Shaping a nanobody against a helix-turn-helix regulator

Our target is a helix-turn-helix transcriptional regulator from Micrococcaceae, or possibly one domain of it. The site combines an early helix and the loop leading into it, a loop in the middle of the chain, and a largely hydrophobic stretch near the far end.

Here is the target: MRLKNRDLLRAMVIVQEDVDTARKTGRPIPASKTPQRALADRAGVTGGFINHLTSGRRKSCEPRTAERISEALQIPLDVLFDSDETHGRSKKVSPKK

And here is the starting nanobody: EVQLVESGGGLVQPGGSLRLSCAASGYFSSIRFIGWYRQAPGKGREFVAAIWNDGDTAYADSVKGRFTISRDNSKNTVYLQMNSLRAEDTAVYYCAANLRGSGPTLYWGQGTQVTVSS

Predicted complex (target, then binder):
């Protein structure tokens, strides 16, 4: 599945910019954000995988991983991810997109 | 159950401004965050901006510096101030809320049309 709202993902997860801003301003990191390793543990992936999604270096993940990220962040799957099966590649049935 | 009513859409010239409103009714204390999404013809819904209960905000890169999200807790209303509007901002704008404990679910408003045309 393809990540479609990377800016929303970055809003839900602690990224380096949040750490730098907190150090610079003396304000705490927003409590609404989840540590990358905590999300990685719940999604069954490495912290580096989450970092690559938030940075844009990785643009997709397996459907199961996308589902776990969606559940961990409490964001609907179809808000964070799109299906990536629309390019004439067909294994089973992928009737829309 | 929460209900969302959007208002403030319309026709505006490039460089113009609009202010969208999203009035929330129902179980307001359960809202984790509320925000705006937009959908242009032939495209998927795109995240625009969100505000959390603690006042934290987030914006899509495409709108940073032009749009401002804010919240009036006394009226349970969220606003999107849209400045320096461009033709590419033309879309139906949806307000959506996530409730704590509802799982990965958004409750959507009906949408309001924003058209930027010269």
């Amino acid at each position: 599945m393809r990540l479609k709202n990377r800016d929303l993902l970055r809003a839900m997860v602690i990224v380096q910019e949040d750490v730098d801003t907190a150090r610079k301003t003396g304000r705490p990191i927003p409590a609404s954000k989840t540590p990358q390793r905590a999300l990685a543990d719940r999604a069954g992936v490495t912290g580096g995988f989450i970092n690559h999604l938030t940075s844009g270096r990785r643009k997709s993940c397996e459907p199961r991983t996308a589902e776990r990220i969606s559940e961990a962040l409490q964001i609907p799957l179809d808000v964070l991810f799109d299906s990536d099966e629309t390019h004439g590649r067909s294994k089973k049935v992928s009737p829309k997109k | 159950e929460v209900q969302l009513v959007e208002s403030g859409g319309g026709l505006v010239q490039p460089g113009g401004s609009l202010r969208l409103s999203c009035a929330a009714s129902g179980y307001f204390s359960s809202i984790r965050f509320i925000g705006w999404y937009r959908q242009a013809p032939g495209k998927g819904r795109e995240f625009v901006a969100a505000i959390w209960n603690d006042g934290d905000t987030a914006y899509a890169d495409s709108v940073k510096g032009r749009f401002t999200i804010s919240r009036d807790n006394s009226k349970n209303t969220v606003y999107l101030q849209m400045n320096s509007l461009r033709a590419e901002d033309t879309a139906v704008y949806y307000c959506a809320a996530n409730l704590r404990g509802s799982g990965p679910t958004l409750y959507w408003g009906q949408g309001t049309q924003v058209t930027v045309s010269s």

Residues are numbered sequentially along each chain, without an antibody numbering scheme. All the structures and binding changes we discuss are computed, and none is measured.

At the outset, the nanobody's three binding loops, CDR1 to CDR3, all meet the target, and so does its framework. Framework Phe47 rests against target Asn5, Asp7 and Leu8, and Tyr37 against target Val79, while Phe33 in CDR1 covers target Ile75.

1. We begin with W52T in CDR2, where the tryptophan lies against target Met12 and Ser32. When this change enters the starting design, predicted binding declines. Threonine only grazes target Ala11 and Met12, the nanobody shifts, and its Phe47 loses several contacts. The large ring probably helps set how the nanobody sits.

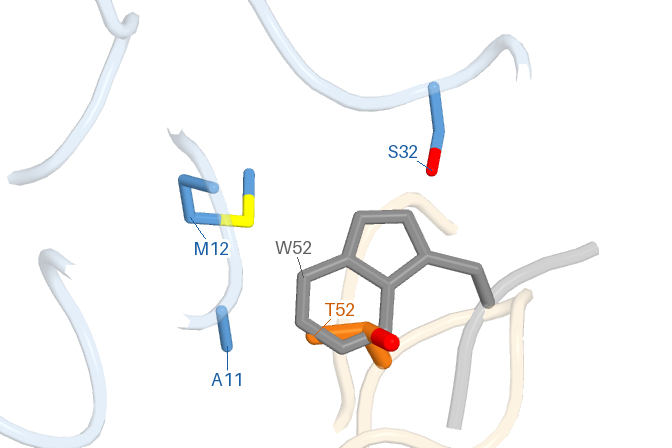
W52T beside target Ala11, Met12 and Ser32, with the old side chain in gray, the new one in orange and target residues in blue. Dashes in these pictures mark polar contacts in a single prediction; only those that persist from model to model count as bonds in the text.

2. Next is R32Y in CDR1, replacing an arginine that hydrogen-bonds to the backbone of target Leu73 and Gln74. The verdict is sharply reduced predicted binding. The model finds no reliable placement for the nanobody. Arginine can donate hydrogen bonds to neighboring backbone carbonyls at once, which tyrosine probably cannot imitate.

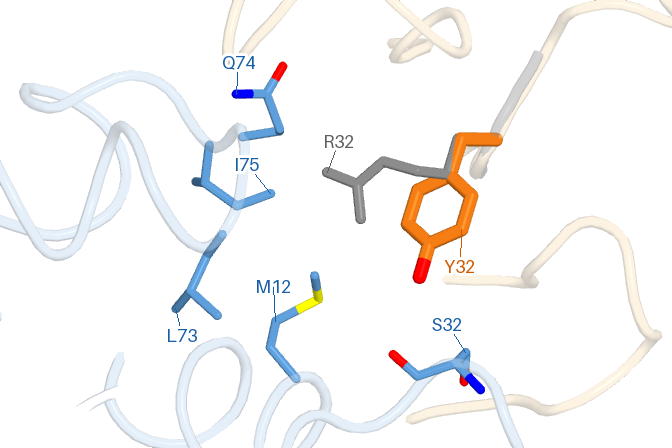
R32Y laid onto the earlier pose, near target Leu73, Gln74 and Ile75.

3. In CDR3, P104I replaces a proline resting on target Gln74 and Ile75. The computation places this variant far below the starting design. Its position on the target is uncertain, so we have no new contacts to read. Isoleucine branches close to the backbone and may fit awkwardly here.

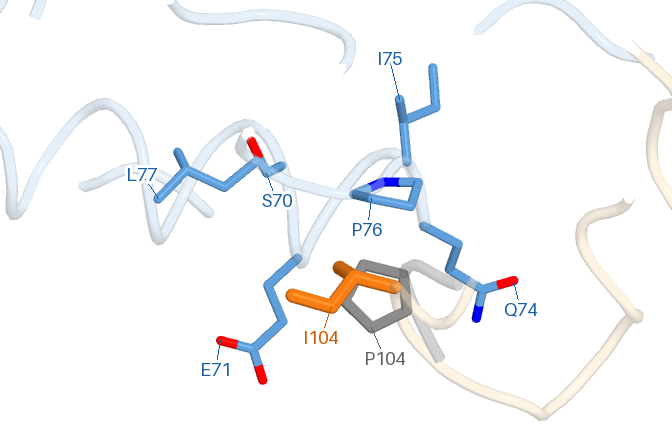
P104I with target Ser70, Glu71, Gln74, Ile75 and Pro76.

4. R32G removes the side chain that bonds to the backbone of target Leu73 and Gln74. With this change, the nanobody is predicted to bind much less readily. Again, no dependable arrangement emerges. Glycine adds no bulk, so the likely problem is the loss of arginine's hydrogen bonds.

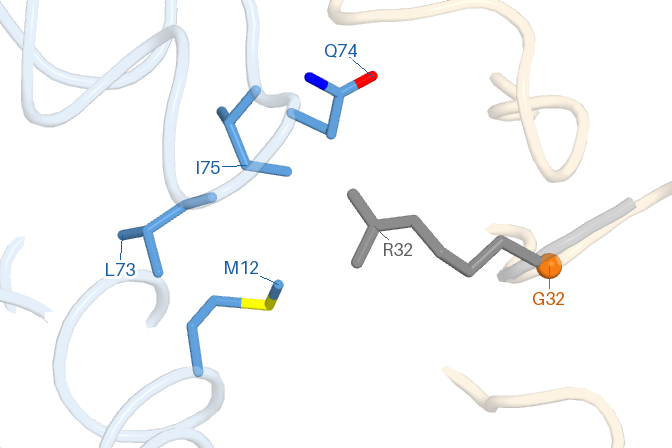
R32G laid onto the earlier pose, near target Leu73, Gln74 and Ile75.

5. P104F puts an aromatic ring in place of the proline that touches target Gln74 and Ile75. This variant probably binds far worse, according to the model. The complex cannot be placed with confidence, which suggests that extra hydrophobic bulk alone does not suit this spot.

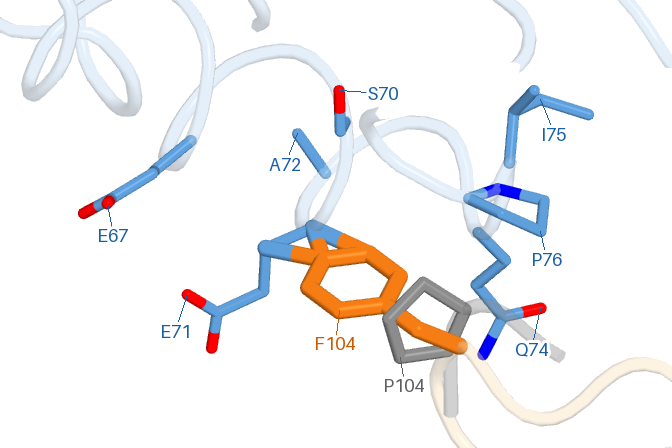
P104F with target Glu67, Ser70, Glu71, Gln74 and Ile75.

6. W52F puts a smaller aromatic ring where tryptophan meets target Met12 and Ser32. When we introduce it, predicted binding falls steeply. No convincing complex forms in the model. Tryptophan's particular size and shape seem to matter, though the contacts do not explain why phenylalanine fares worse than threonine.

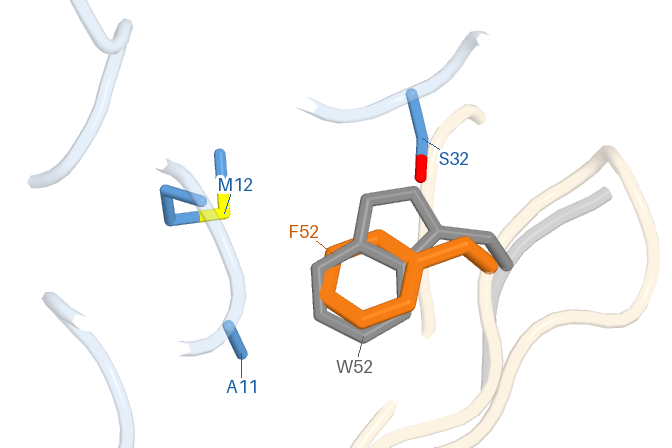
W52F laid onto the earlier pose, beside target Ala11, Met12 and Ser32.

7. A58G trims a methyl group from a CDR2 residue that only brushes target Ala11. The verdict is improved predicted binding, and we carry this variant forward as the best design so far. Glycine brushes Ala11 just as lightly, so the contacts offer no explanation. Extra backbone freedom is one possibility.

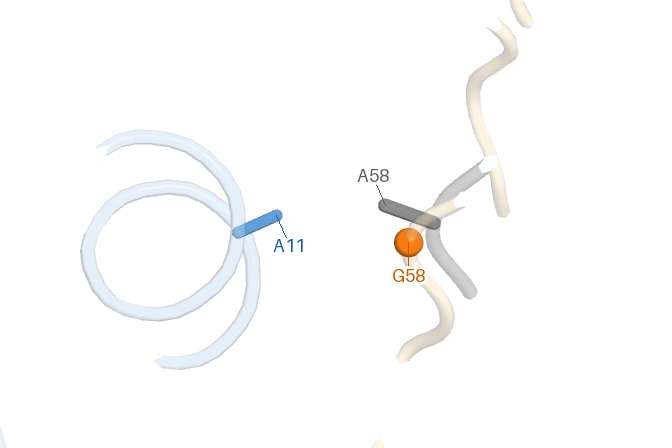
A58G beside target Ala11.

8. P104R exchanges the proline on target Gln74 and Ile75 for a long, positively charged side chain. The computation puts it above the best design so far, and it joins A58G. Arginine forms a salt bridge with target Glu67, hydrogen-bonds to Ser70, and lies along Ser70, Glu71, Gln74, Ile75 and Pro76. Elsewhere, nanobody Asp54 gains a hydrogen bond to the backbone of target Ser32, while nanobody Leu106 leaves target Val79. The likely benefit is that a flexible stem follows the surface and delivers its charge to an acidic helix.

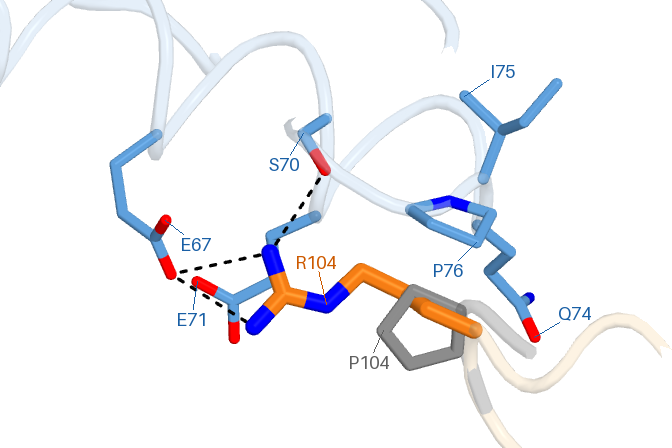
P104R with target Glu67, Ser70, Glu71, Gln74, Ile75 and Pro76.

9. R32D reverses the charge of the residue bonded to the backbone of target Leu73 and Gln74. The nanobody is now expected to bind far less readily than the best design so far. Aspartate makes no lasting contact, and nanobody Arg104 slips off target Pro76, although Asn98 in CDR3 regains a hydrogen bond to the backbone of target Gln74. A short carboxylate cannot donate hydrogen bonds to carbonyls, which probably explains the loss.

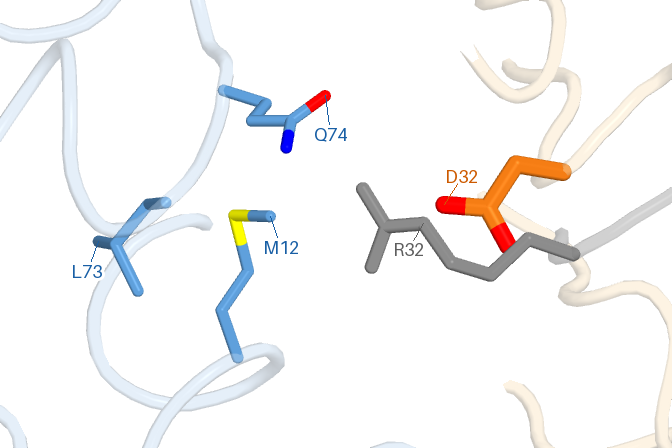
R32D near target Met12, Leu73 and Gln74.

10. R104Y replaces the arginine that pairs with target Glu67 and bonds to Ser70. In the model, this variant probably binds far worse than the best design so far. Its placement is unreliable, as with phenylalanine. A rigid ring seems a poor fit here even when it carries a hydroxyl.

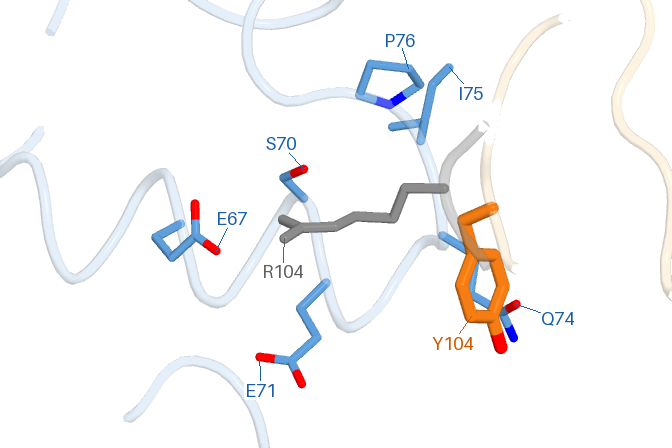
R104Y laid onto the earlier pose, with target Glu67, Ser70, Glu71 and Gln74.

11. R104M keeps a long, flexible side chain but removes the group that engages target Glu67 and Ser70. When it goes into the best design so far, predicted binding declines. Methionine still lies along target Ser70, Glu71, Gln74 and Ile75, without the salt bridge or hydrogen bond. We can infer that the stem provides the fit and arginine's charged tip adds something further.

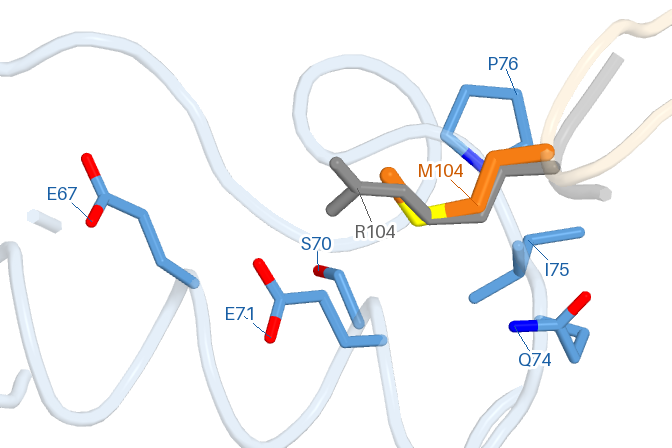
R104M with target Glu67, Ser70, Glu71, Gln74 and Ile75.

12. One position earlier in CDR3, G103L adds a side chain to a glycine that by now only skims target Gln74. The verdict is greatly reduced predicted binding. Leucine settles against Gln74, and nanobody Leu106 returns to target Val79. However, nanobody Arg104 loses its bonds to target Glu67 and Ser70, and nanobody Asp54 loses its bond to target Ser32. Glycine probably permits the loop shape that aims the arginine, so a local gain in packing comes at a high price.

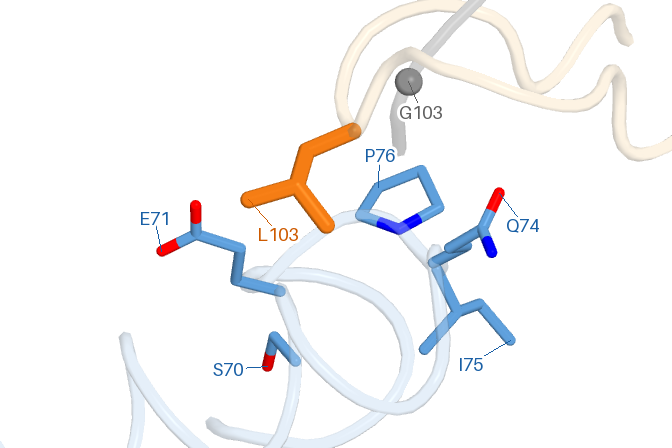
G103L with the earlier binder laid onto the new pose, near target Ser70, Glu71 and Gln74.

13. R104G strips away the side chain that runs from target Pro76 to Glu67. The computation places it below the best design so far. Glycine keeps only faint contact with target Gln74, Ile75 and Pro76. Still, the predicted loss is smaller than with tyrosine, suggesting that an empty space here costs less than ill-fitting bulk.

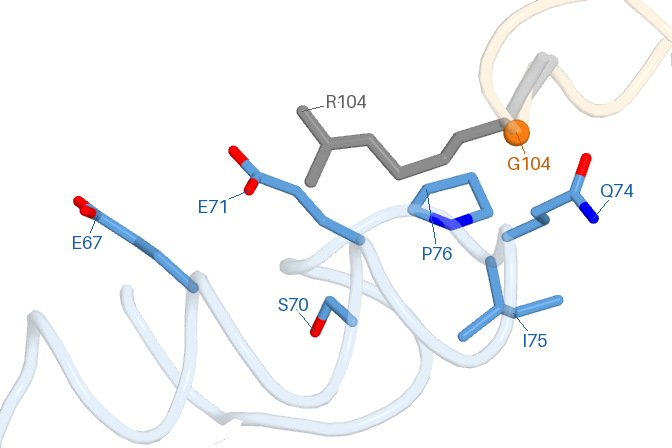
R104G with target Glu67, Ser70, Gln74, Ile75 and Pro76.

14. Back in CDR2, D56N neutralizes an aspartate that touches target Pro30 and hydrogen-bonds to Ser32. The nanobody is now predicted to bind more readily, and we keep this change alongside A58G and P104R. Asparagine retains both interactions, adds a hydrogen bond to the backbone of target Ala11, and meets Lys33. Nearby, nanobody Trp52 reaches target Leu8, and nanobody Asp54 draws against target Ser32 and bonds to the backbone of Ala31, though nanobody Ala60 leaves target Asp7. An amide can donate a hydrogen bond where a carboxylate cannot, which probably lets this residue link the target's early helix and middle loop.

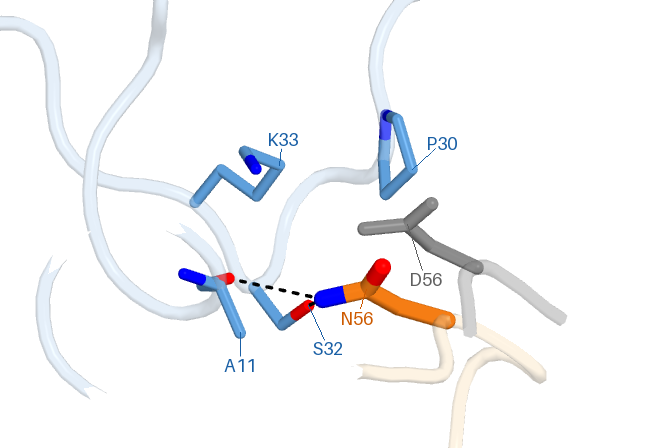
D56N with target Ala11, Pro30, Ser32 and Lys33.

15. L106Q makes a polar substitution at a CDR3 residue resting on target Pro76. This variant probably binds about as well as the best design so far, the model says, and we retain leucine. Glutamine rests on Pro76 too, and nanobody Asn98 picks up a hydrogen bond to the backbone of target Gln74. Either side chain apparently offers enough surface for the proline.

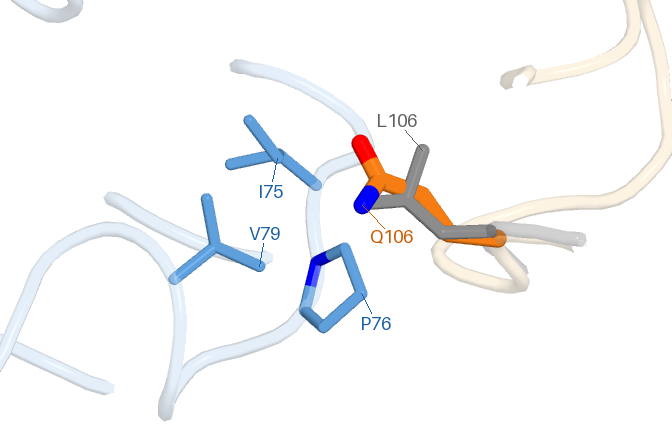
L106Q with target Ile75, Pro76 and Val79.

16. N98S shortens a CDR3 residue that has only slight contact with target Gln74 in the best design so far. When we introduce it, predicted binding holds steady, and asparagine stays. Serine's contact is equally slight. Nanobody Arg104 loses its hydrogen bond to target Ser70, and nanobody Asp61 eases away from target Asp7, so those particular contacts may be dispensable.

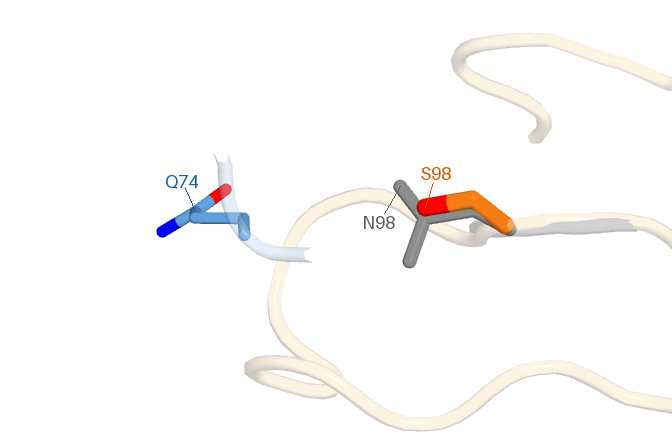
N98S beside target Gln74.

17. We revisit R32Y, now with A58G, P104R and D56N in place and the arginine still bonded to the backbone of target Leu73 and Gln74. The verdict is reduced predicted binding. The nanobody shifts, leaving the tyrosine just grazing target Ser32. The drop is milder than before, perhaps because the rest of the interface offers more support, but tyrosine still does not replace those hydrogen bonds.

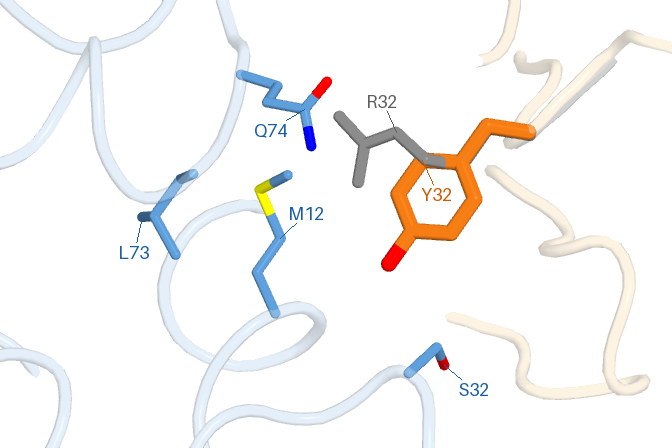
R32Y with target Met12, Ser32, Leu73 and Gln74.

The best design overall is therefore variant 14, carrying A58G, P104R and D56N. It is predicted to bind far better than the starting nanobody, and its interface is modelled with confidence.

Here is its sequence: EVQLVESGGGLVQPGGSLRLSCAASGYFSSIRFIGWYRQAPGKGREFVAAIWNDGNTGYADSVKGRFTISRDNSKNTVYLQMNSLRAEDTAVYYCAANLRGSGRTLYWGQGTQVTVSS

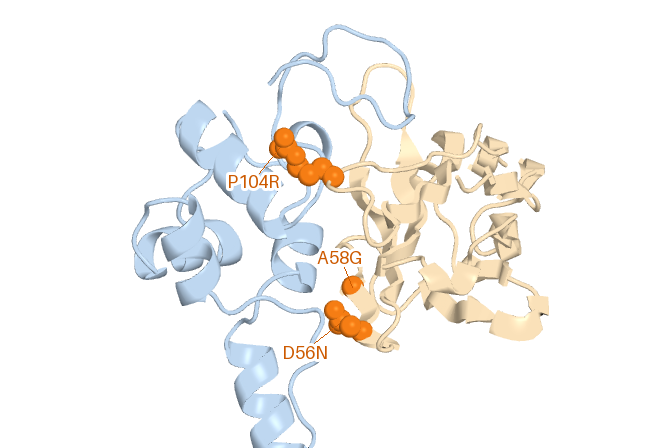
The whole final complex, with the target in pale blue, the nanobody in pale orange and the side chains that differ from the start as orange spheres.

So what does this target want from a binder? The predictions favor arginine at nanobody position 32, donating hydrogen bonds to the backbone of target Leu73 and Gln74. They favor another arginine at 104, long and flexible enough to follow the surface and pair with target Glu67, with glycine beside it at 103. In CDR2, they favor tryptophan at 52 against target Leu8, Ala11, Met12 and Ser32, a neutral amide at 56 bridging target Ala11 and Ser32, and, for less clear reasons, glycine at 58.

Nanobody Phe33, Tyr37, Phe47, Asp54 and Asp61 also line the modelled interface, but none was changed, so their importance is untested. Positions 98 and 106 each tolerate the polar substitution tried. The predictions argue against giving up Arg32, shrinking Trp52, adding bulk at 103, or putting isoleucine or an aromatic ring at 104.